# A nanobody against L-threonylcarbamoyladenylate synthase

How can a binder cover exposed hydrophobic side chains while satisfying the charges around them? On L-threonylcarbamoyladenylate synthase from unclassified Bdellovibrionales, Met98, Phe167 and Ile179 share a site with Lys169, Arg180 and polar loops. Every structure and every effect on binding described here comes from computational prediction, not measurement.

Target sequence, possibly one domain of the enzyme: MSYENIYIYPTDTVWGIGASIYLKEAQVQIAQIKKTSADKPLSIIFYDLDEVMTSFDLPEFMDKVWLQKFFSLETTLAVDINRAKIQIPPWINHGGPMVAFRCVSNNALKLIMAKVKAPITTTSLNHTASPPLIIKKEAFAFYLKYCKSAQFVEDDQQTLSGHSSTFVKFNDLEKFSIIRKGAISERVERYLGL

Starting nanobody: QVQLVETGGGLVQPGGSLRLSCAASGFDIEDRIIGWARQVPGKGLEWVSYIDFLGYLYYQDSVKGRFTISRDNAKSTVYLQMNSLKPEDTAVYYCATSEPDPDDDPEIDSWGQGTQVTVSS

Here is the predicted structure of the unmutated complex.
Amino acid sequence: MSYENIYIYPTDTVWGIGASIYLKEAQVQIAQIKKTSADKPLSIIFYDLDEVMTSFDLPEFMDKVWLQKFFSLETTLAVDINRAKIQIPPWINHGGPMVAFRCVSNNALKLIMAKVKAPITTTSLNHTASPPLIIKKEAFAFYLKYCKSAQFVEDDQQTLSGHSSTFVKFNDLEKFSIIRKGAISERVERYLGL
Amino acid sequence: QVQLVETGGGLVQPGGSLRLSCAASGFDIEDRIIGWARQVPGKGLEWVSYIDFLGYLYYQDSVKGRFTISRDNAKSTVYLQMNSLKPEDTAVYYCATSEPDPDDDPEIDSWGQGTQVTVSS
């Protein structure tokens, strides 16, 4: 069984693993690599902020400038799935009413997006319940041990904070709540008026 | 100060129904994982069903199609409608919660006093 459609890449937080949102089998393989349930909702990662804006129907205040600052704060945003302007495959949200995404503009994701030409799923590179991997040498060791046929994409210019993203929910009443606090969650709270 | 108070347990015949209620306080139930766990003899506490922070509904395979989880956010209350009950469903049912973890499987970190459900002819 080959993992050739699976990508391992650094982000602004931790090392990530993902594949095209349109490849169901790849998502099952990622769950197997992580030793976690395949039925769990998955987050999406974008390279290009313009693609975020064309993929989701966001309120006027969430313009490109606002979103650029928001995602620079190591964030994941969850919105009602009815805001999606692209079709979200059923293996992404498993019938749930919300979808989560982030945008990270680095060279690794640029190369991945040029090849995949679709949004990709994203989650931490780890086995479930183990700390996510931050150091490239350890991420590469994990890759060699558990998923060698996957695509390991490096980016030595990307600094990783070592903490998971601040996970923010924007609900159907247009209210923000913090689901998971990241390293700079206090800055996120101030930005959102929380 | 997370508080979880269960009601609705009791004795019921096979094929019968019960509805469990959990009054939750000390947190916003929309922003955590919350649901129902049961104690299985020889095993620890395991999730029966939960609603996650994105509204995803989880059901243990043994209860799919028979149990329905729901919540009323205004009342901070979570419900479990249990239909087509079997003797194997006999257990103490706990309202339970977990810290949100978008990347990993949820582990139960708080639970109430429990309510007994007995399915017997």
């Amino acid at each position: 069984m080959s993992y050739e459609n699976i990508y391992i890449y650094p982000t602004d937080t931790v090392w990530g693993i993902g594949a095209s949102i349109y490849l169901k089998e790849a998502q099952v393989q990622i769950a197997q690599i992580k030793k976690t349930s395949a039925d769990k909702p998955l987050s999406i990662i974008f390279y290009d902020l313009d693609e975020v804006m064309t993929s989701f129907d966001l309120p006027e205040f969430m313009d490109k400038v606002w979103l650029q600052k928001f995602f620079s704060l190591e964030t994941t945003l969850a919105v009602d799935i009815n805001r999606a302007k692209i079709q979200i495959p059923p293996w992404i949200n498993h019938g749930g009413p919300m979808v989560a995404f982030r945008c990270v503009s680095n060279n690794a994701l640029k190369l991945i997006m040029a090849k995949v030409k679709a949004p990709i799923t994203t989650t931490s590179l780890n086995h479930t319940a183990s700390p996510p991997l931050i150091i490239k040498k350890e991420a590469f060791a994990f890759y060699l041990k558990y998923c060698k046929s996957a695509q390991f994409v490096e980016d030595d210019q990307q600094t990783l904070s070592g903490h998971s993203s601040t996970f923010v929910k924007f609900n159907d009443l247009e209210k923000f709540s913090i689901i998971r606090k990241g390293a700079i969650s206090e800055r996120v709270e101030r930005y959102l008026g929380l | 100060q997370v508080q979880l108070v269960e009601t609705g347990g009791g004795l019921v015949q096979p094929g019968g129904s019960l509805r469990l209620s959990c009054a939750a306080s000390g947190f916003d139930i929309e922003d955590r994982i919350i649901g129902w766990a049961r104690q299985v003899p020889g095993k620890g506490l395991e999730w029966v069903s939960y609603i996650d922070f994105l509204g995803y509904l989880y059901y243990q395979d043994s209860v799919k199609g028979r149990f329905t989880i729901s919540r009323d956010n205004a009342k901070s209350t979570v419900y479990l409608q249990m239909n087509s009950l079997k003797p194997e469903d006999t257990a103490v049912y706990y309202c339970a919660t977990s810290e949100p973890d978008p990347d990993d499987d949820p582990e139960i970190d708080s639970w109430g006093q429990g309510t007994q459900v007995t399915v017997s002819s």

Numbering runs sequentially along each chain, without an antibody scheme. All edits are in the binder, and each is made on the best design so far.

## CDR2 and the hydrophobic patch

The binder's Phe53 rests against target Phe167 and Ile179, and its backbone hydrogen-bonds to target Lys169. What does p.Phe53Val do? Computed binding goes down sharply. Valine keeps the backbone bond and the Ile179 contact but loses Phe167, suggesting that it is too short to span the patch.

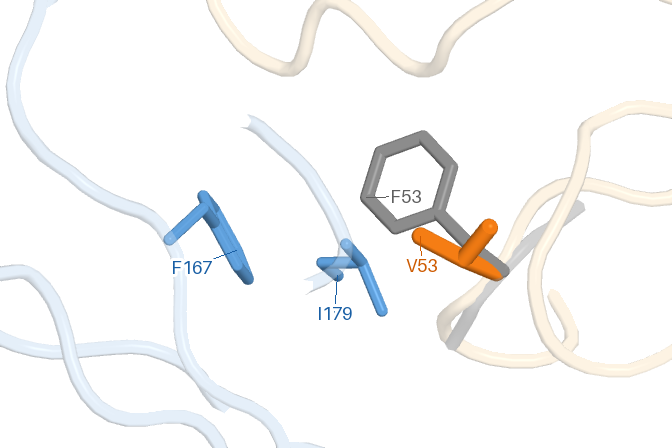
Edit p.Phe53Val beside target Phe167 and Ile179, with the old side chain gray, the new one orange and target residues blue. Dashes in these pictures mark polar contacts in a single prediction; some don't hold up in repeat predictions, and the text doesn't count them.

Binder Gly55 only grazes target Pro97, and binder Tyr58 has no lasting contact. How do p.Gly55Asp and p.Tyr58Trp fare together? The pair scores above the start and is carried forward. Asp55 lies against Pro97, Trp58 hydrogen-bonds to target Asp39, and binder Leu54 adds contacts with target Ala78 and Lys169. Either edit could be responsible, since both extend the interface.

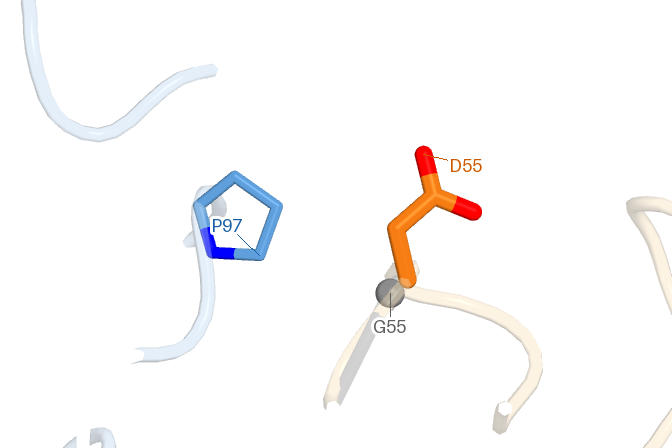
Edit p.Gly55Asp beside target Pro97.

## CDR3 and the polar loops

Binder Asp103 forms a salt bridge with target Arg180 and hydrogen-bonds to Thr123 and, through its backbone, Lys40. Binder Asp104 bonds to target Thr128 and the Ala129 backbone. What follows from p.Asp103Gly with p.Asp104Leu? The design scores far below the best design so far, and no reliable pose emerges. Neither replacement side chain can hydrogen-bond or pair with a charge, a likely cause, though their effects cannot be separated.

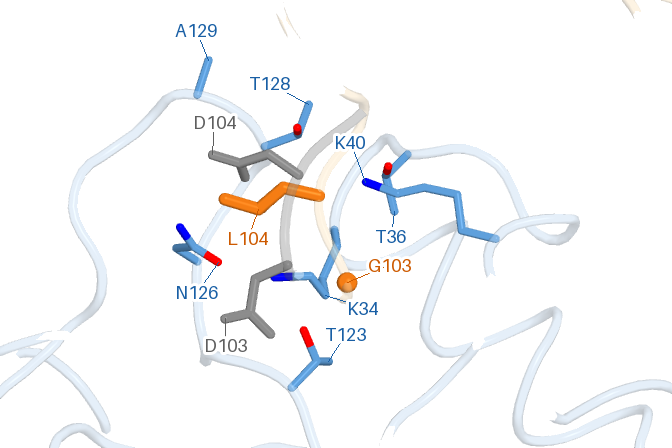
Edits p.Asp103Gly and p.Asp104Leu near target Lys40, Thr123, Thr128 and Ala129.

## CDR1 and CDR2 around target Lys169

Binder Asp31 pairs with target Lys169, hydrogen-bonds to Ser177 and touches Ile179, while binder Leu54 contacts target Ala78, Met98, Phe167 and Lys169. What about p.Asp31Leu with p.Leu54Met? Computed binding holds about level, and neither edit is kept. Leu31 merely brushes the target, but Met54 preserves the hydrophobic contacts and adds target Ala100. Binder Asp55 takes over the salt bridge with Lys169, which may offset the loss of Asp31.

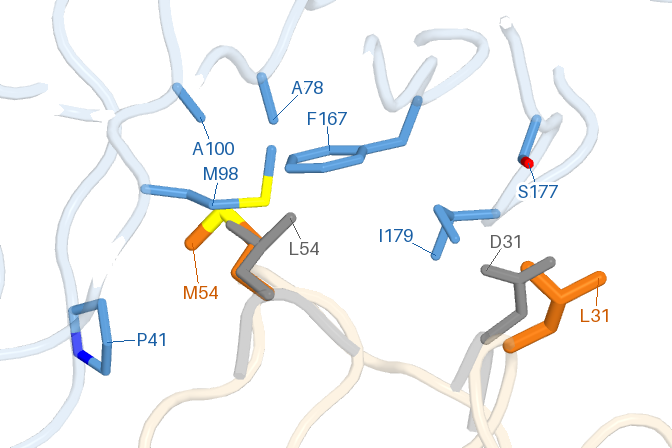
Edits p.Leu54Met and p.Asp31Leu near target Ala78, Met98, Phe167 and Ile179.

How does the design respond when p.Asp31Ser and p.Phe53Gln replace the aspartate paired with target Lys169 and the ring on target Phe167 and Ile179? Computed binding goes down. Ser31 makes no stable contact and Gln53 touches only Ile179, although binder Asp55 again pairs with Lys169. Losing Phe167 echoes the valine result, but the serine may also contribute.

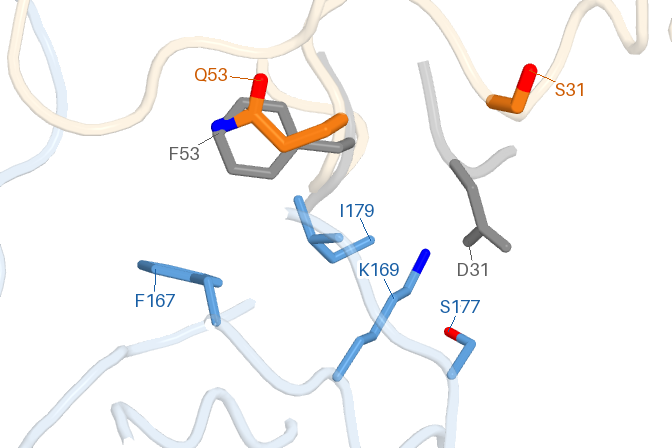
Edits p.Phe53Gln and p.Asp31Ser near target Phe167, Lys169, Ser177 and Ile179.

## The margins of CDR3 and CDR1

Binder Glu107 scarcely reaches target Ala129. What comes of reversing its charge with p.Glu107Lys? Computed binding goes up, making this the best design so far. The lysine also only skims Ala129, but binder Asp105 gains a salt bridge with target Lys40. The benefit may be indirect, perhaps through reduced repulsion within this very acidic loop.

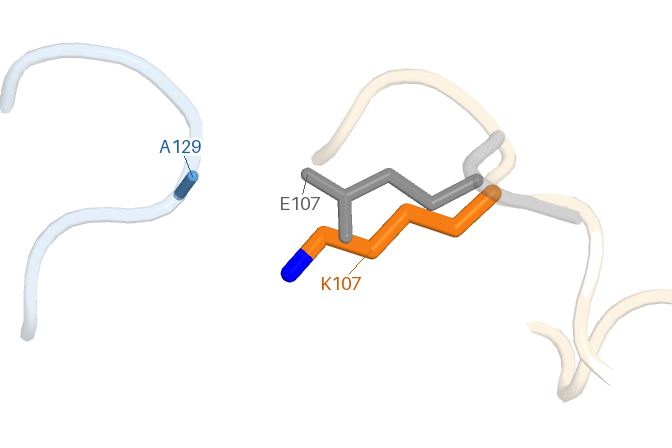
Edit p.Glu107Lys beside target Ala129.

Binder Asp31 still engages target Lys169, Ser177 and Ile179. What does p.Asp31Thr do alone? The score is essentially unchanged, and the edit is set aside. Threonine keeps only the Ile179 contact, and the bridge from binder Asp105 to target Lys40 disappears. The aspartate's polar bonds apparently bring little net benefit.

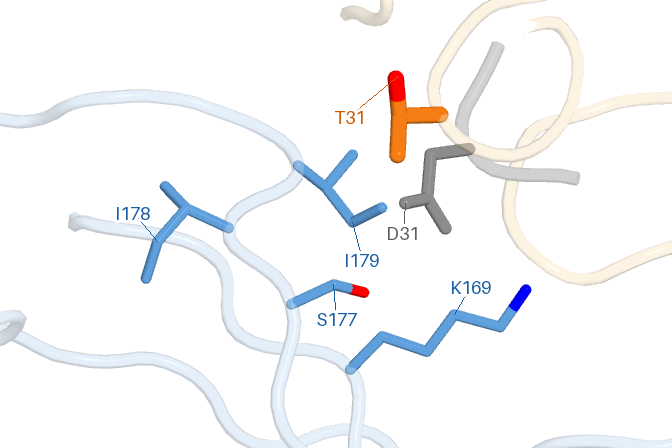
Edit p.Asp31Thr beside target Lys169, Ser177, Ile178 and Ile179.

Binder Ile108 has no persistent contact with the target. Does p.Ile108Leu matter? Computed binding stays about the same, so isoleucine remains. Leucine makes no lasting contact either, and although binder Asp104 settles against target Thr128, the result fits a conservative swap outside the interface.

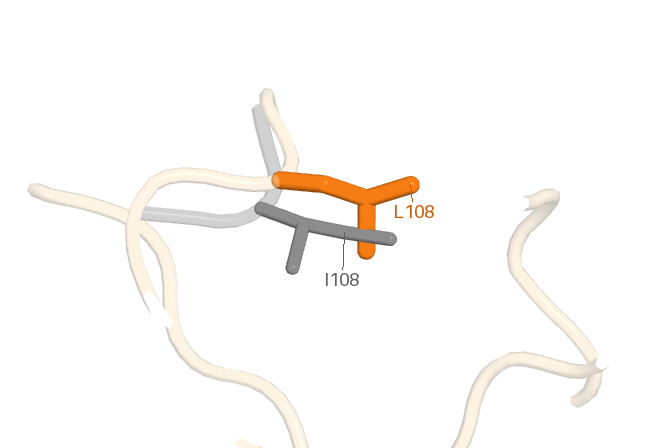
Edit p.Ile108Leu, with no target residue close enough to be drawn.

What if p.Asp31Thr, replacing the partner of target Lys169, Ser177 and Ile179, is combined with p.Ile33Val, at a position with no regular target contact? This design scores above the best design so far, and both edits are carried forward. Thr31 touches Ile179, while Val33 stays off the target. Binder Asp55 pairs with Lys169 and binder Asp103 gains contacts with target Lys34 and Ser124, though the bridge from Asp105 is lost. Because threonine alone was neutral, valine seems to make the difference, at least in this pairing, perhaps by adjusting how the loops sit.

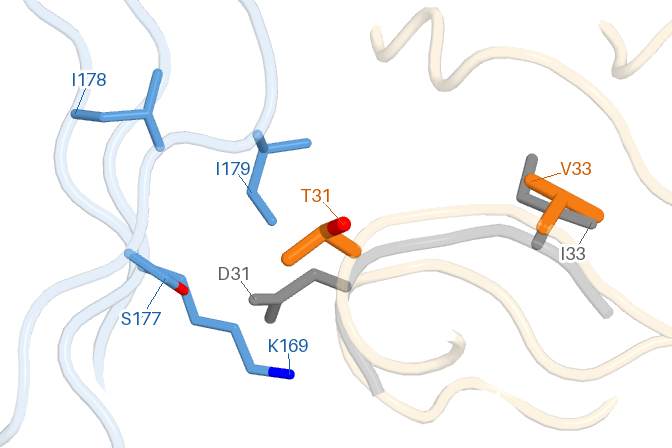
Edits p.Asp31Thr and p.Ile33Val near target Lys169, Ser177, Ile178 and Ile179.

## The loops around target Phe167 and Pro41

Binder Leu54 nestles among target Ala78, Met98, Phe167 and Lys169. What is the effect of p.Leu54Pro? Computed binding drops steeply, and the pose shifts. Proline touches only target Pro97 and Met98, and binder Phe53 and Asp55 lose their bonds to Lys169. Its short, backbone-constraining ring probably cannot reproduce the reach and loop shape that leucine and methionine allow.

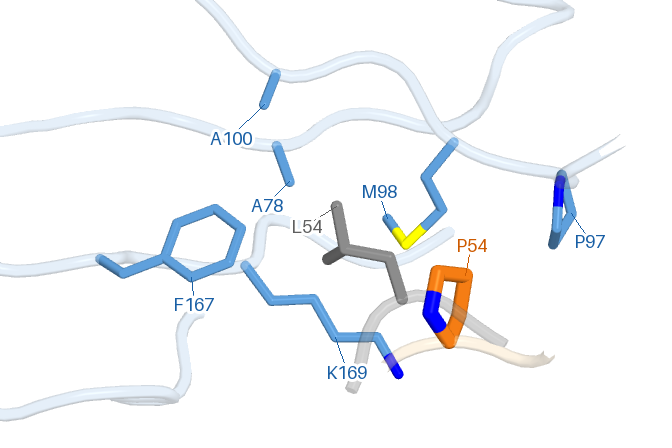
Edit p.Leu54Pro near target Ala78, Pro97, Met98, Phe167 and Lys169.

Binder Trp58 hydrogen-bonds to target Asp39. Binder Pro102 sits against target Phe167 and Arg180, with a backbone bond to Lys40. How do p.Trp58Asn and p.Pro102Trp fare? The design scores far below the best design so far and has no dependable pose. Tryptophan may crowd the proline's niche, or asparagine may fall short of Asp39, but no contacts are available to settle it.

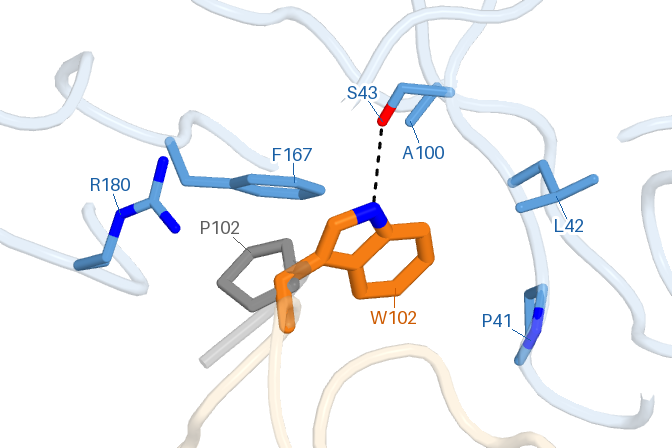
Edit p.Pro102Trp near target Pro41, Leu42, Ser43, Phe167 and Arg180.

Binder Pro100 lies on target Ile179, and binder Pro102 on target Phe167 and Arg180. What happens with p.Pro100Asp and p.Pro102Ile? Computed binding falls a long way. Asp100 has no steady partner, and Ile102 keeps Phe167 and the backbone bond to Lys40 but loses Arg180. Aspartate suits Ile179 poorly, and removing both prolines may loosen CDR3.

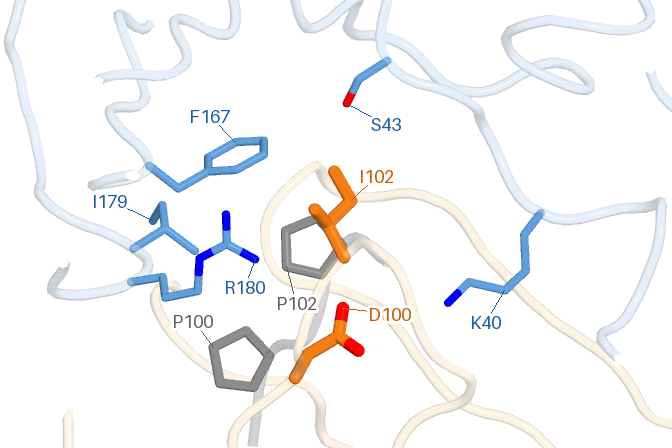
Edits p.Pro102Ile and p.Pro100Asp near target Lys40, Phe167, Ile179 and Arg180.

Binder Tyr56 contacts target Pro41 and His94 and hydrogen-bonds to the Asp39 backbone. What results from p.Tyr56Asn together with p.Pro102Tyr, which replaces the proline on target Phe167 and Arg180? The score lands far below that of the best design so far. Asn56 retains only Pro41. Tyr102 spreads across target Pro41, Leu42, Ser43, Ala100 and Phe167 but leaves Arg180, which also loses its salt bridge with binder Asp101. The wider contact seemingly cannot make up for these losses, and either edit may be to blame.

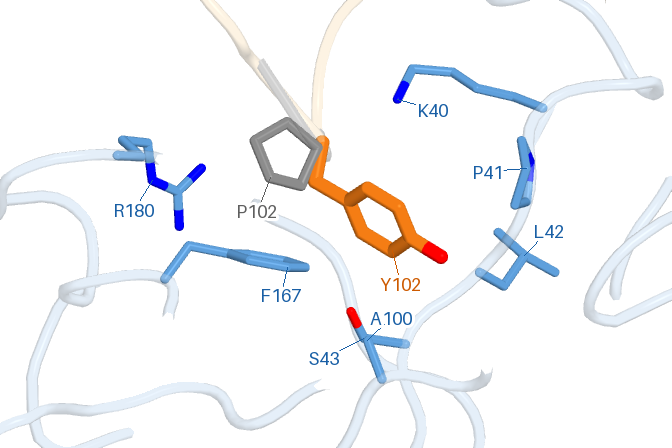
Edit p.Pro102Tyr near target Pro41, Leu42, Ser43, Ala100, Phe167 and Arg180.

## From target Ile179 to the loop around Asp39

Binder Thr31 rests on target Ile179. What does p.Thr31Trp do? Computed binding goes down by a wide margin. Tryptophan hardly touches Ile179, and CDR3 loses bonds to target Lys34, Thr128 and Arg180. Since aspartate, threonine and, alongside Met54, leucine are tolerated here, the large ring may simply disturb how the binder sits.

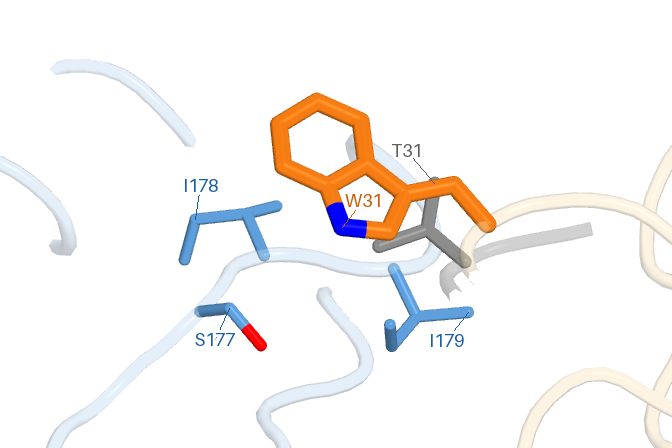
Edit p.Thr31Trp beside target Ser177, Ile178 and Ile179.

Binder Phe53 covers target Phe167 and Ile179, while binder Asp105 touches target Thr36 and hydrogen-bonds to Ser37. How do p.Phe53Trp and p.Asp105Glu compare? Together they score far below the best design so far. Glu105 bonds to both Thr36 and Ser37, but Trp53 loses Phe167, and binder Asp101 parts from target Arg180. Every replacement at position 53 gives up Phe167, suggesting that exact shape matters, although the glutamate could share responsibility.

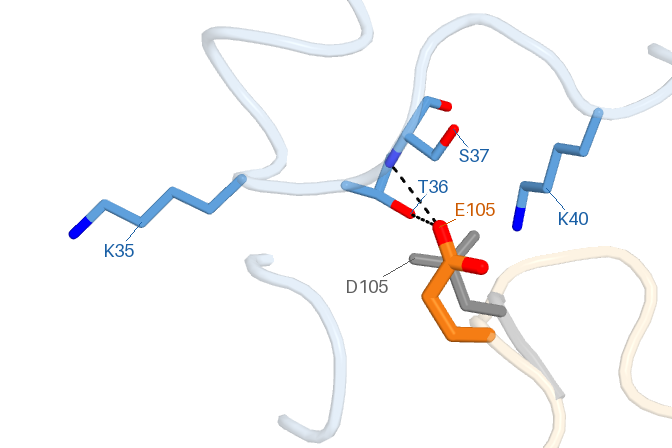
Edit p.Asp105Glu beside target Lys35, Thr36, Ser37 and Lys40.

Binder Tyr56 lies against target Pro41 and His94 and bonds to the Asp39 backbone. What changes with p.Tyr56Trp? Computed binding barely moves, and tyrosine stays. Tryptophan contacts target Asp39, Lys40, Pro41, His94 and Gly96, and hydrogen-bonds to the His94 backbone instead, while binder Asp101 loses its bridge to target Arg180. This surface appears to accept either ring.

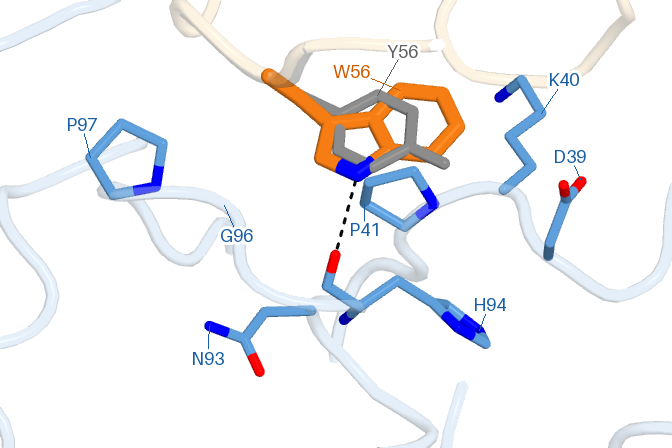
Edit p.Tyr56Trp among target Asp39, Lys40, Pro41, His94 and Gly96.

Binder Pro102 meets target Phe167, Arg180 and Lys40, and binder Asp105 meets target Thr36 and Ser37. Where do p.Pro102Asn and p.Asp105Ser leave the design? Computed binding goes down heavily, with no trustworthy pose. Asparagine lacks proline's rigid nonpolar ring, and serine is shorter than aspartate and uncharged, so either could unsettle CDR3.

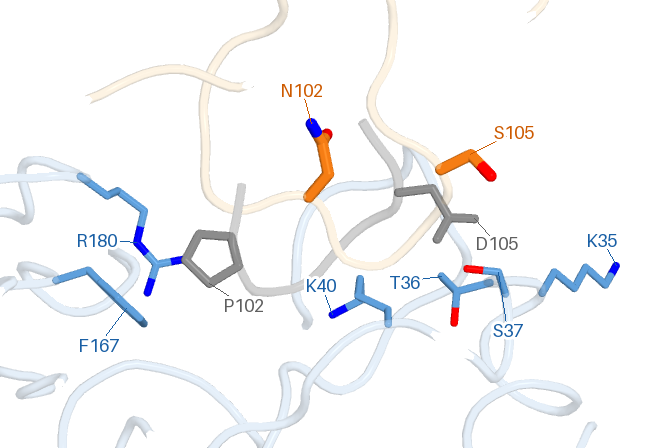
Edits p.Pro102Asn and p.Asp105Ser, laid onto the earlier design's pose, near target Thr36, Ser37, Phe167 and Arg180.

## What this target wants from a binder

The best design overall carries p.Asp31Thr, p.Ile33Val, p.Gly55Asp, p.Tyr58Trp and p.Glu107Lys. Its computed binding is far above that of the start, and its interface is predicted with confidence.

Final nanobody: QVQLVETGGGLVQPGGSLRLSCAASGFDIETRVIGWARQVPGKGLEWVSYIDFLDYLWYQDSVKGRFTISRDNAKSTVYLQMNSLKPEDTAVYYCATSEPDPDDDPKIDSWGQGTQVTVSS

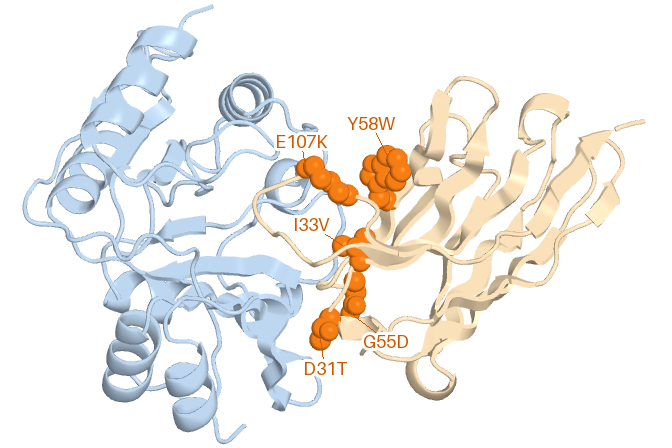
The final complex, with the target pale blue, the binder pale orange and side chains that differ from the start as orange spheres.

The predictions favor a closely fitted hydrophobic core: binder Phe53 across target Phe167 and Ile179, and leucine or possibly methionine at binder position 54 against target Ala78 and Met98. Beside it, they favor Asp55 near target Pro97 and Lys169, an aromatic ring at 56 on target Pro41 and His94, and Trp58 bonded to target Asp39.

In CDR3, the favored pattern is proline at 100 and 102, Asp101 and Asp103 facing target Arg180, and Asp104 and Asp105 bonded to the target's polar loops, although the edits at these positions all came in pairs. At the binder's margins, the predictions prefer Lys107 to glutamate, and a small Thr31 with Val33.

They argue against replacing Phe53, putting proline at 54 or tryptophan at 31, and stripping CDR3 of its prolines or carboxylates. Wider contact alone does not reliably raise computed binding.